# Antibody variants against the bacterial toxin Y4kP

Target, toxin Y4kP: MQLKWTDLAVTDLEKIEVHIAQENSPTVAIDVVINIIDSSHLILSEHPRAGRQGRLKNTRELVINGLPFIVIYRENIITNCIEILRVLHDAQQWPNAD

Starting antibody Fv, numbered sequentially along each chain: VH: QVQLVQSGAEVKKPGASVKVSCKASGYTFTDYVMHWVRQAPGQGLEWMGRINPLNGDTKYAPRLQDRVTMTRDTSTSTVYMELSSLRSEDTAVYYCARARNGSMAYWGQGTTVTVSS VL: DVVMTQSPLSLPVTLGQPASISCKSSQSLLKGKTVNALNWFQQRPGQSPRRLIYWASRLDSGVPDRFSGSGSGTDFTLKISRVEAEDVGVYYCMQNVNGLATFGQGTRLEIK

In silico complex, binder last:
């Protein structure tokens, strides 16, 4: 099953990269982002229901092992793909009222 | 807006050194790696190295590592590339480029360095 | 050193027709398990290089969707679905899998 990353999800990864770069270094930051991408692809392409039921209707949440990040996704049955909607720190409030 | 503004063109004699500057603006300087890439006339791109501006860590292309030094000044948001023992084959346009998503997303305007006797 | 080999080195194309550029690496460019550290750059005449694609297939912001990248491991391709006059220039692939970046030789795209 194919994964598709929304523009918001890509923006979330860029914000995570900046945040980790500030705490550690730019090189550590890109390794963390790659780990998030790898974990999402490896788990969800074979197990699309591995995430817990999400707060928003028709979404699921995958907790990334060993990292404080949650991947918000949904399965699009019509296109036979998994849409990665957001990537958030597990302490973040989501969804926002916006 | 991310901007990378490089120092002006240089003419040098063989055996001299050159130091090119790259002043960054529009982002947090220490959050992103800065690369240096050069291009000899009519030739392709050659990666020279990169610097982590947070801590000053560098990595250089093996072919250049004995002659290149990269430094930064966080107070002025500026990176520097110094190339010593210049030769005629060092005649090139020198670019700084800021990383994003693992590679050079934003490029300076280039600095022409000419090495001639 | 990771050697990057592009073909063709010269690519004359008729306006409106597709173009395809190959890039092969001497080593796998997988970083981690699913991400390829392969990038495509465009350099128009007289200009600084511009990144088109990162992670083999992800289009950079502002790059027209007629550009696409594909491939994994050691074999990569840049495609332009319909070549426009503004696409004239030199295209470079570049790897950064180990933090020691290397570029391909470049492919000169011209309108014939």
């Amino acid at each position: 099953m194919q994964l598709k990353w929304t523009d918001l999800a890509v923006t979330d990864l860029e914000k995570i990269e900046v945040h980790i770069a500030q705490e550690n270094s730019p090189t550590v930051a890109i390794d963390v982002v790659i780990n998030i991408i790898d974990s999402s692809h490896l788990i969800l392409s074979e197990h699309p229901r591995a995430g817990r039921q999400g707060r928003l209707k028709n979404t699921r949440e995958l907790v990334i092992n060993g990292l404080p990040f949650i991947v918000i996704y949904r399965e699009n049955i019509i296109t036979n793909c998994i849409e990665i909607l957001r990537v958030l720190h597990d302490a973040q409030q989501w969804p926002n009222a916006d | 807006q991310v901007q990378l503004v490089q120092s002006g063109a240089e003419v040098k004699k063989p055996g001299a050194s050159v130091k090119v500057s790259c002043k960054a603006s529009g982002y947090t300087f220490t959050d992103y790696v800065m690369h240096w890439v050069r291009q000899a006339p009519g030739q392709g791109l050659e990666w020279m190295g990169r610097i982590n501006p947070l801590n000053g860590d560098t990595k250089y292309a093996p072919r250049l590592q004995d002659r290149v030094t990269m430094t930064r000044d966080t107070s002025t948001s500026t990176v520097y590339m110094e190339l010593s023992s210049l030769r005629s084959e060092d005649t090139a346009v020198y670019y700084c480029a800021r990383a994003r998503n693992g590679s050079m997303a934003y490029w300076g305007q280039g600095t022409t360095v000419t090495v001639s006797s | 050193d990771v050697v990057m080999t592009q073909s063709p080195l010269s690519l004359p194309v008729t306006l409106g027709q597709p173009a395809s550029i190959s890039c092969k690496s001497s080593q796998s460019l997988l970083k981690g398990k699913t991400v390829n550290a392969l990038n495509w750059f465009q350099q128009r005449p007289g200009q600084s290089p511009r990144r088109l694609i990162y992670w083999a297939s992800r289009l950079d912001s502002g790059v027209p969707d007629r550009f696409s990248g594909s491939g994994s491991g050691t074999d990569f391709t840049l495609k332009i679905s319909r070549v426009e006059a503004e696409d004239v220039g030199v295209y470079y692939c570049m790897q950064n899998v180990n933090g020691l970046a290397t570029f391909g030789q470049g492919t000169r795209l011209e309108i014939k």

Every structure and outcome here is predicted, and none rests on a binding measurement.

## 1. Light-chain Lys33Asn

Light-chain Lys33, in CDR-L1, lies against target Leu42 and makes a backbone hydrogen bond to target Asp38. What does asparagine do here?

Prediction: The variant is a poorer predicted binder, so the starting design remains the running best. No reliable pose emerges. Asparagine could keep a backbone bond but may be too short to cover the leucine.

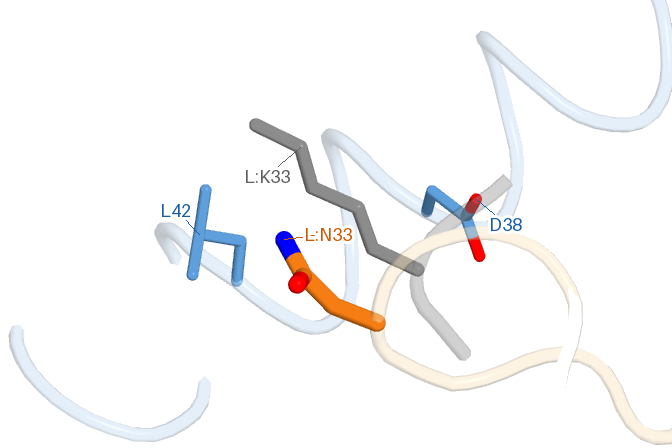
Light-chain Lys33Asn, with the old side chain in gray, the new one in orange, and target Asp38 and Leu42 in blue. The close-ups each come from a single predicted structure, whose polar contacts are dashed; a bond that most other predictions lack is treated as absent in the text.

## 2. Light-chain Trp55Asn

Light-chain Trp55, in CDR-L2, rests on target Val33 and Ile37. How does a small polar side chain compare?

Prediction: The edit is expected to hurt and is dropped. The variant's placement is uncertain, but asparagine is probably a poor substitute for a broad ring over these hydrophobic helix residues.

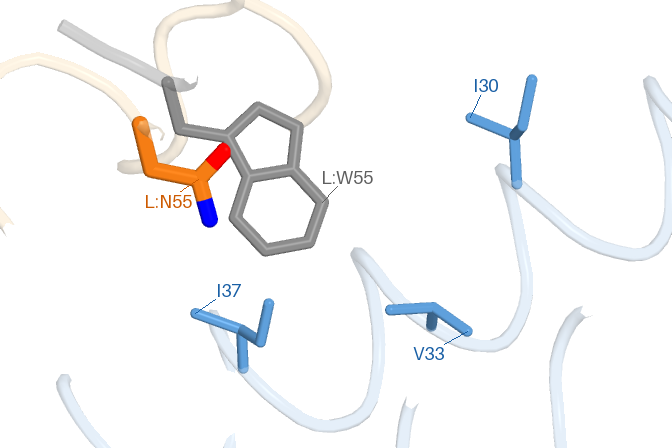
Light-chain Trp55Asn beside target Ile30, Val33 and Ile37.

## 3. Heavy-chain Arg100Ala

Heavy-chain Arg100, in CDR-H3, lies against target Glu14 and forms a salt bridge with it. What follows from trimming it to alanine?

Prediction: This is predicted to be damaging, and arginine stays. There is no dependable model of the new contacts, though losing the charge pair is a likely cause.

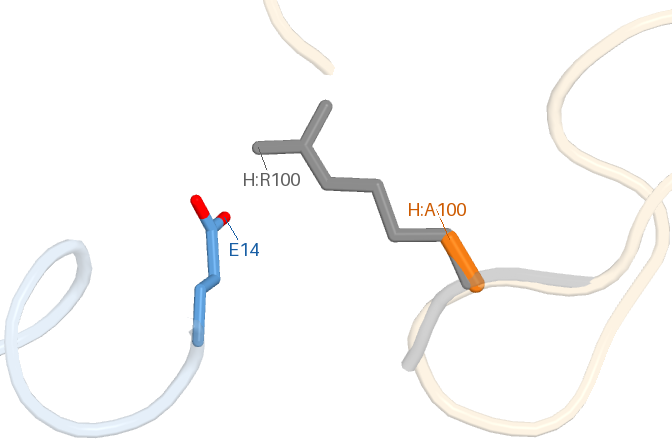
Heavy-chain Arg100Ala near target Glu14, with the variant laid onto the earlier design's pose.

## 4. Light-chain Thr34Ser

Light-chain Thr34, in CDR-L1, makes backbone and side-chain hydrogen bonds to target Asp38 and nestles against target Asp38, His41 and Leu42. How does serine fare?

Prediction: Serine gives a poorer predicted binder and is set aside. Its pose is unresolved. Since serine keeps the hydroxyl, threonine's methyl group may supply packing or hold that hydroxyl in position.

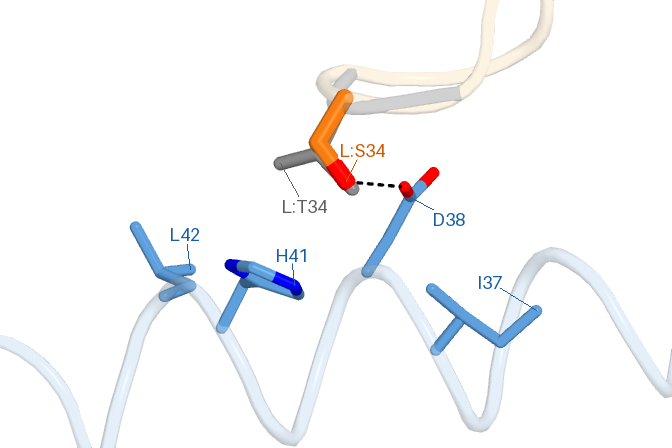
Light-chain Thr34Ser with target Ile37, Asp38, His41 and Leu42.

## 5. Heavy-chain Tyr32Val

Heavy-chain Tyr32, in CDR-H1, touches target Val18. What happens when valine replaces the ring?

Prediction: The edit is predicted to be tolerated, with about the same result, so the running best is unchanged. Valine touches target Glu14 instead, while heavy-chain Leu54 takes over from heavy-chain Asp31 in packing against target Gln22. These exchanges may roughly cancel.

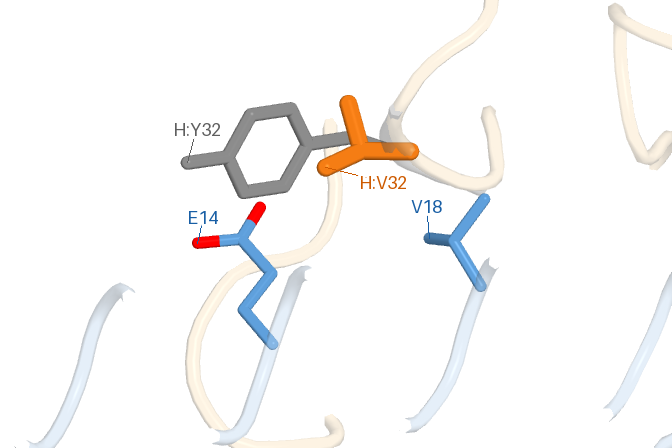
Heavy-chain Tyr32Val with target Glu14 and Val18, the old binder laid onto the new pose.

## 6. Heavy-chain Gly102Tyr

Heavy-chain Gly102, in CDR-H3, only grazes target Glu17 and Ile30. What is the effect of adding a tyrosine side chain?

Prediction: Tyrosine is expected to hurt and is not kept. The complex cannot be modelled with confidence. The ring may be too bulky for the space between loop and target.

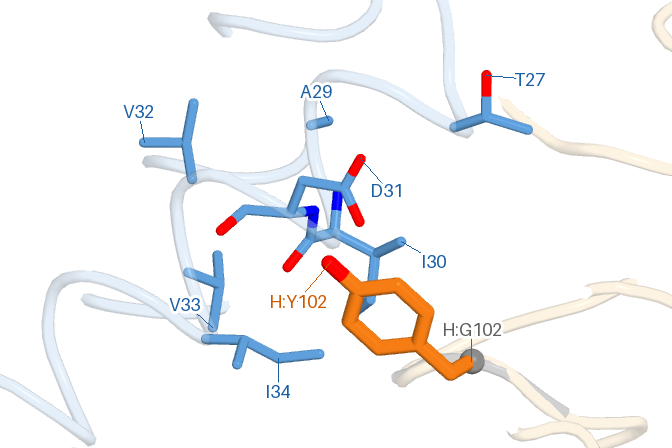
Heavy-chain Gly102Tyr laid onto the earlier design's pose, near target residues including Thr27, Ile30, Val33 and Ile34.

## 7. Heavy-chain Arg100His

Heavy-chain Arg100 pairs with the carboxylate of target Glu14. How does histidine serve in its place?

Prediction: The result is a poorer predicted binder, so arginine is retained. No trustworthy pose is available. Histidine is shorter and mostly uncharged at neutral pH, so, like alanine, it probably cannot sustain the salt bridge.

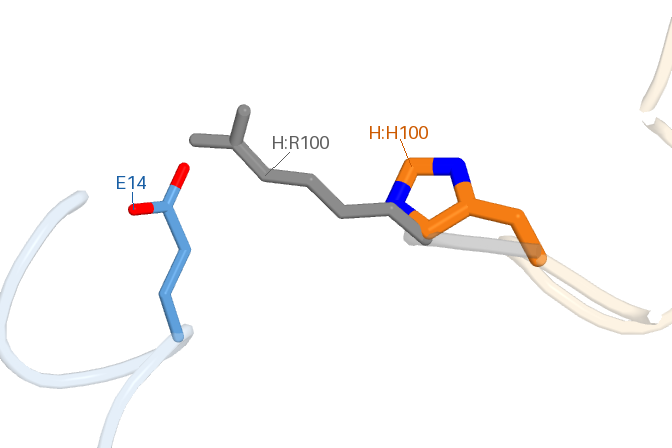
Heavy-chain Arg100His beside target Glu14.

## 8. Light-chain Val35Ile

Light-chain Val35, in CDR-L1, sits against target Ile34 and Ile37. What does isoleucine's extra carbon do?

Prediction: It is predicted to be damaging, and valine stays. With the pose uncertain, contacts cannot explain the result. The chemistry is much the same, which suggests a site with little spare room.

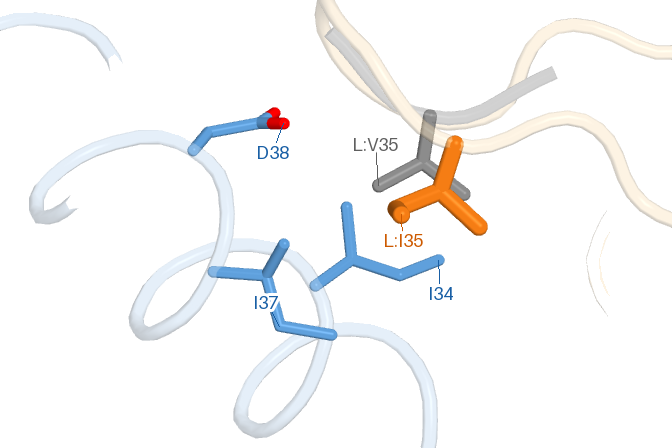
Light-chain Val35Ile with target Ile34, Ile37 and Asp38.

## 9. Light-chain Lys31Leu

Light-chain Lys31, in CDR-L1, leans on target Ile34. How does leucine suit this position?

Prediction: Leucine is expected to hurt and is discarded. The variant has no well-defined placement. Although leucine is compatible with an isoleucine neighbour, it removes a positive charge near target Asp31, which may be the cost.

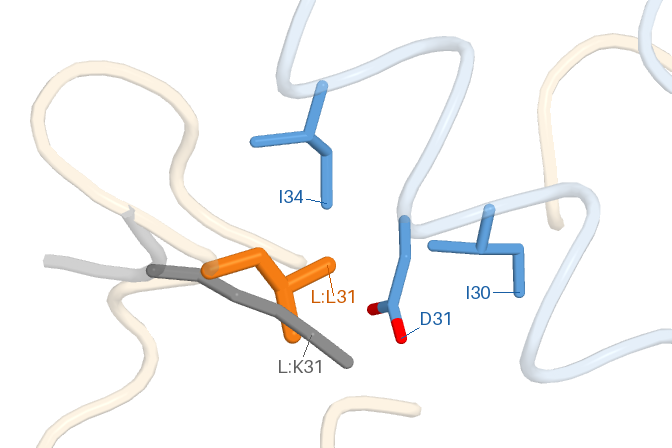
Light-chain Lys31Leu with target Ile30, Asp31 and Ile34.

## 10. Light-chain Lys31Trp

Light-chain Lys31 meets target Ile34 with a slender, flexible side chain. What if it becomes tryptophan?

Prediction: This variant is a poorer predicted binder than the starting design, still the running best. Its contacts cannot be assigned reliably. Tryptophan lacks the charge, as leucine does, and its rigid ring may also fit awkwardly.

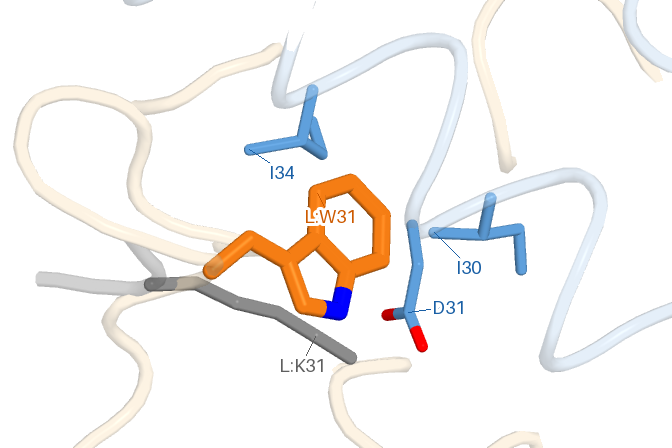
Light-chain Lys31Trp with target Ile30, Asp31 and Ile34.

## 11. Light-chain Lys31Arg

What happens when light-chain Lys31, in contact with target Ile34, is exchanged for arginine?

Prediction: Arginine gives a better predicted binder, which becomes the running best. It keeps the contact with target Ile34 and adds a salt bridge to target Asp31. Elsewhere, heavy-chain Asp31 and Leu54 reach target Ala21 and Ser25 respectively, while heavy-chain Tyr32 leaves target Val18. Taken with leucine and tryptophan, this suggests that the site favors a positive charge with enough reach to meet the aspartate.

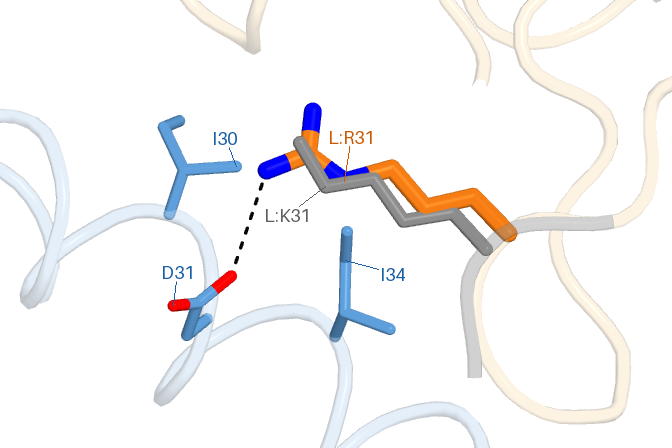
Light-chain Lys31Arg with target Ile30, Asp31 and Ile34.

## 12. Heavy-chain Val33Thr

Heavy-chain Val33, in CDR-H1, presses against target Pro26. How does the similarly shaped threonine compare?

Prediction: The edit is predicted to be severely damaging and is rejected. No credible pose is found. Threonine swaps a methyl for a hydroxyl, and burying that polar group against the proline ring is plausibly costly.

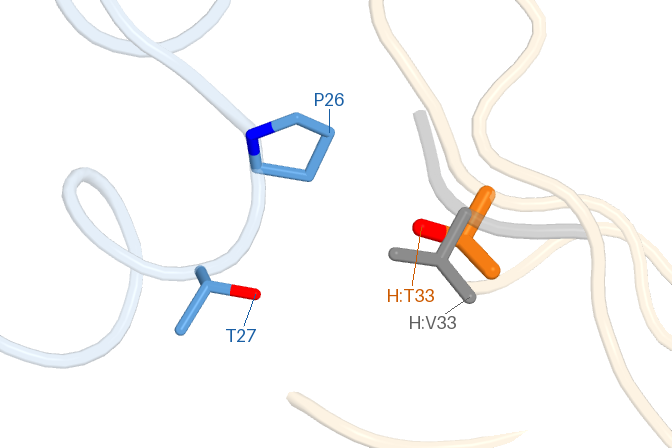
Heavy-chain Val33Thr beside target Pro26 and Thr27.

## 13. Light-chain Thr34Asn

Light-chain Thr34 hydrogen-bonds to target Asp38 and fits against target Asp38, His41 and Leu42. What does asparagine's amide change?

Prediction: Asparagine is expected to hurt, so threonine stays. It keeps the bonds to target Asp38 and adds one to target His41, but no longer packs against target Asp38 or Leu42. Light-chain Arg58 gains polar contacts with target Trp5 and Asp7, whereas heavy-chain Val33 loses target Pro26 and heavy-chain Asn101 loses its bonds to target Glu17. As with serine, threonine's packing seems hard to replace.

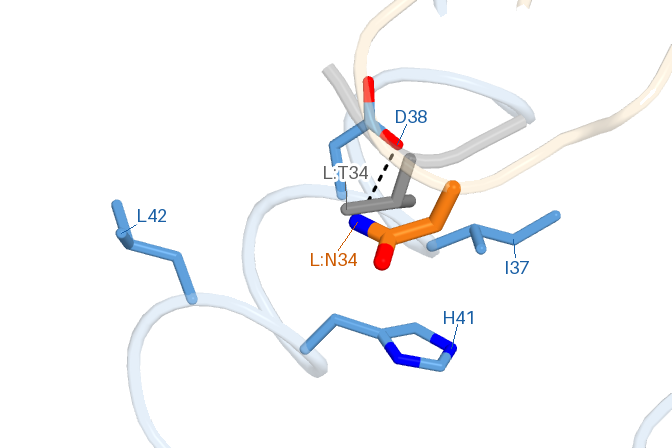
Light-chain Thr34Asn with target Ile37, Asp38, His41 and Leu42.

## 14. Heavy-chain Asn52Tyr

Heavy-chain Asn52, in CDR-H2, touches target Pro26. What comes of placing tyrosine here?

Prediction: The variant is a far better predicted binder and becomes the running best. Tyrosine lies against target Ala21 and Pro26 and hydrogen-bonds to the backbone of target Ala21 and Gln22. A ring that covers nonpolar surface while delivering a hydroxyl to the backbone likely explains the gain.

Its neighbours adjust too. Heavy-chain Tyr32 gains packing and a hydrogen bond with target Glu14, and heavy-chain Asp31 shifts from target Ala21 to Val18. Heavy-chain Leu54 leaves target Ser25, and heavy-chain Asn101 loses its backbone bond to target Glu17.

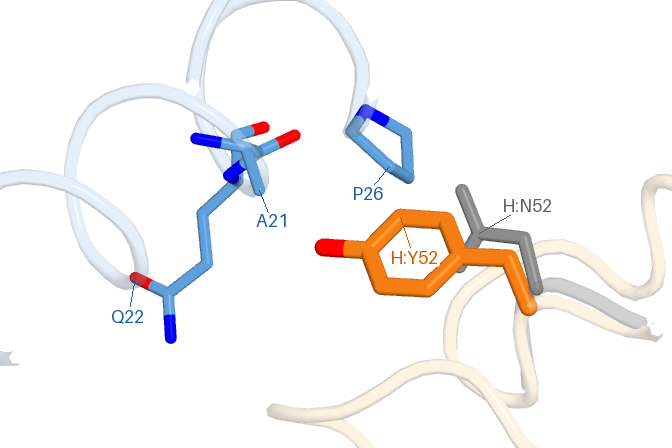
Heavy-chain Asn52Tyr with target Ala21, Gln22 and Pro26, the old binder laid onto the new pose.

## 15. Heavy-chain Gly102Val

Heavy-chain Gly102 makes only glancing contact with target Glu17 and Ile30. How does valine fare?

Prediction: Valine is predicted to be roughly neutral and is not carried forward. It packs against target Ile30, and light-chain Arg58 gains contacts with target Trp5, Asp7 and Val10. However, light-chain Arg31 loses a bond to the backbone of target Thr27, and light-chain Trp55 leaves target Val33. There appears to be room for valine, unlike tyrosine, but no net benefit.

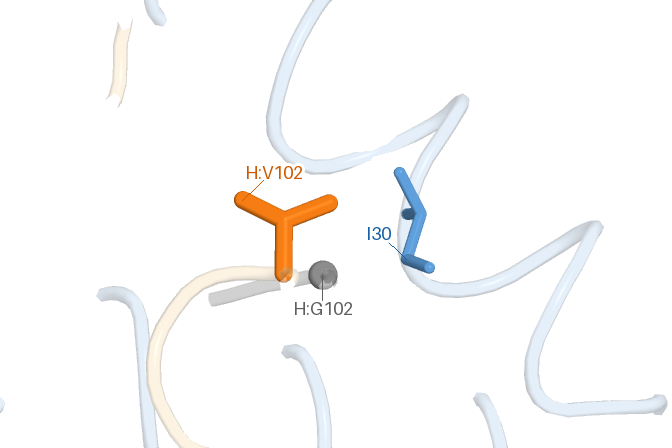
Heavy-chain Gly102Val beside target Ile30.

## 16. Heavy-chain Asn101Leu

In the running best, heavy-chain Asn101 of CDR-H3 just brushes target Glu17 and Ile30. What does leucine do there?

Prediction: The edit is predicted to be advantageous and joins the running best. Leucine settles against target Leu13 and Glu14 and makes a backbone hydrogen bond to target Glu17, while light-chain Trp55 gains contact with target Ile34. The benefit probably comes from nonpolar packing along the helix, with the backbone supplying the polar link.

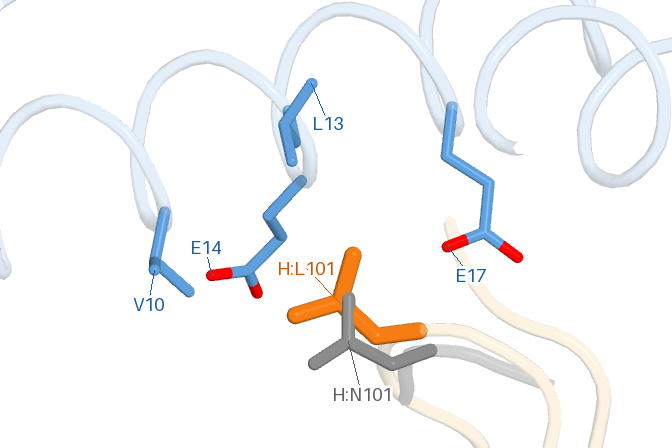
Heavy-chain Asn101Leu with target Val10, Leu13, Glu14 and Glu17.

## 17. Heavy-chain Tyr52Leu

Heavy-chain Tyr52 covers target Ala21 and Pro26 and bonds to the backbone of target Ala21 and Gln22. How does leucine compare?

Prediction: Leucine makes a far poorer predicted binder, and tyrosine stays. Only the contact with target Pro26 survives at this position, and light-chain Trp55 loses target Ile34. Hydrophobicity alone seems insufficient without tyrosine's reach and hydroxyl.

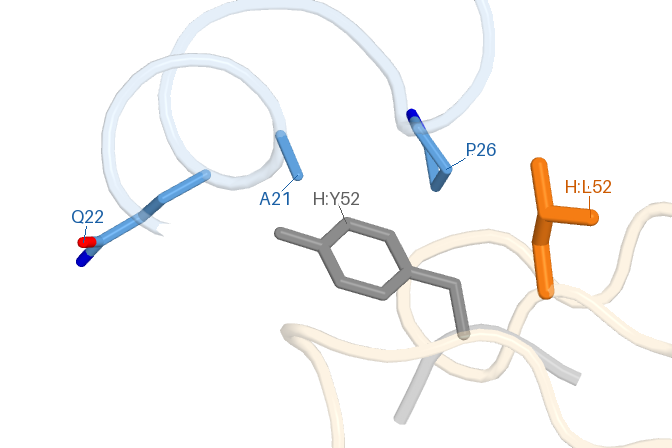
Heavy-chain Tyr52Leu with target Ala21, Gln22 and Pro26.

## 18. Heavy-chain Tyr52Asp

Heavy-chain Tyr52 engages target Ala21, Gln22 and Pro26. What happens with a short, negatively charged aspartate?

Prediction: The edit is expected to hurt greatly and is not adopted. Aspartate touches target Pro26 and hydrogen-bonds to target Thr27, but tyrosine's bonds to the target backbone vanish. Heavy-chain Tyr32, heavy-chain Leu54 and light-chain Arg31 lose packing, although light-chain Thr34 and Arg58 gain contacts. Like asparagine and leucine, aspartate is probably too short to span the site.

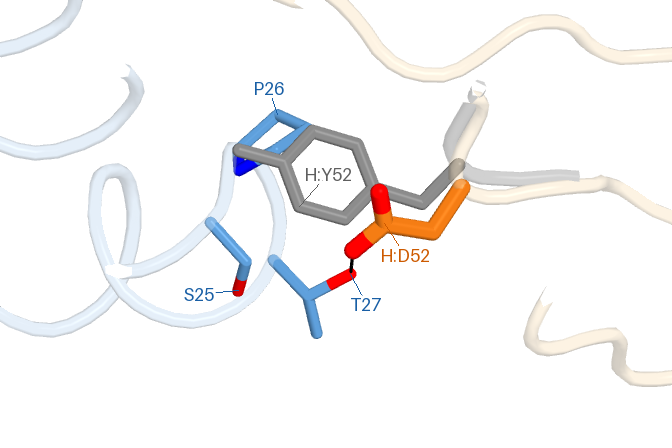
Heavy-chain Tyr52Asp with target Ser25, Pro26 and Thr27, the old binder laid onto the new pose.

## What this target wants from a binder

The overall best design carries light-chain Lys31Arg + heavy-chain Asn52Tyr + heavy-chain Asn101Leu. It is a far better predicted binder than the start, and its interface is modelled with confidence.

Final design: VH: QVQLVQSGAEVKKPGASVKVSCKASGYTFTDYVMHWVRQAPGQGLEWMGRIYPLNGDTKYAPRLQDRVTMTRDTSTSTVYMELSSLRSEDTAVYYCARARLGSMAYWGQGTTVTVSS VL: DVVMTQSPLSLPVTLGQPASISCKSSQSLLRGKTVNALNWFQQRPGQSPRRLIYWASRLDSGVPDRFSGSGSGTDFTLKISRVEAEDVGVYYCMQNVNGLATFGQGTRLEIK

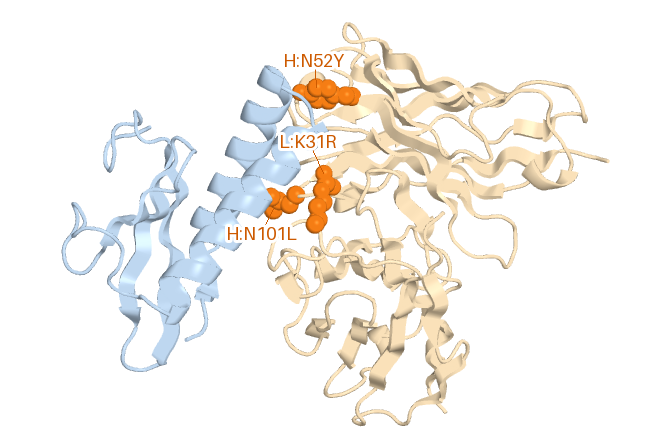
The whole final complex, with the target in pale blue, the binder in pale orange and the side chains that differ from the start as orange spheres.

On this largely helical surface, the predictions favor close nonpolar packing, together with arginines that reach acidic residues.

Among heavy-chain positions, they most strongly favor Tyr52, for packing and hydrogen bonds to the backbone of target Ala21 and Gln22, and nonpolar Val33 against target Pro26. Heavy-chain Arg100 supplies the charge for target Glu14, and heavy-chain Leu101 covers target Leu13 and Glu14.

Among light-chain positions, they favor Arg31 opposite target Asp31, and long Lys33 and branched Thr34 at target Asp38 and Leu42. Compact light-chain Val35 and broad light-chain Trp55 cover the hydrophobic patch around target Ile34 and Ile37.

Valine is tolerated at heavy-chain positions 32 and 102, without predicted gain. The predictions disfavor shorter side chains at heavy-chain 52, a hydroxyl at heavy-chain 33, a large ring at heavy-chain 102, and loss of positive charge at heavy-chain 100 or light-chain 31. They also weigh against asparagine at light-chain 33, 34 or 55, and even against the conservative light-chain edits Thr34Ser and Val35Ile.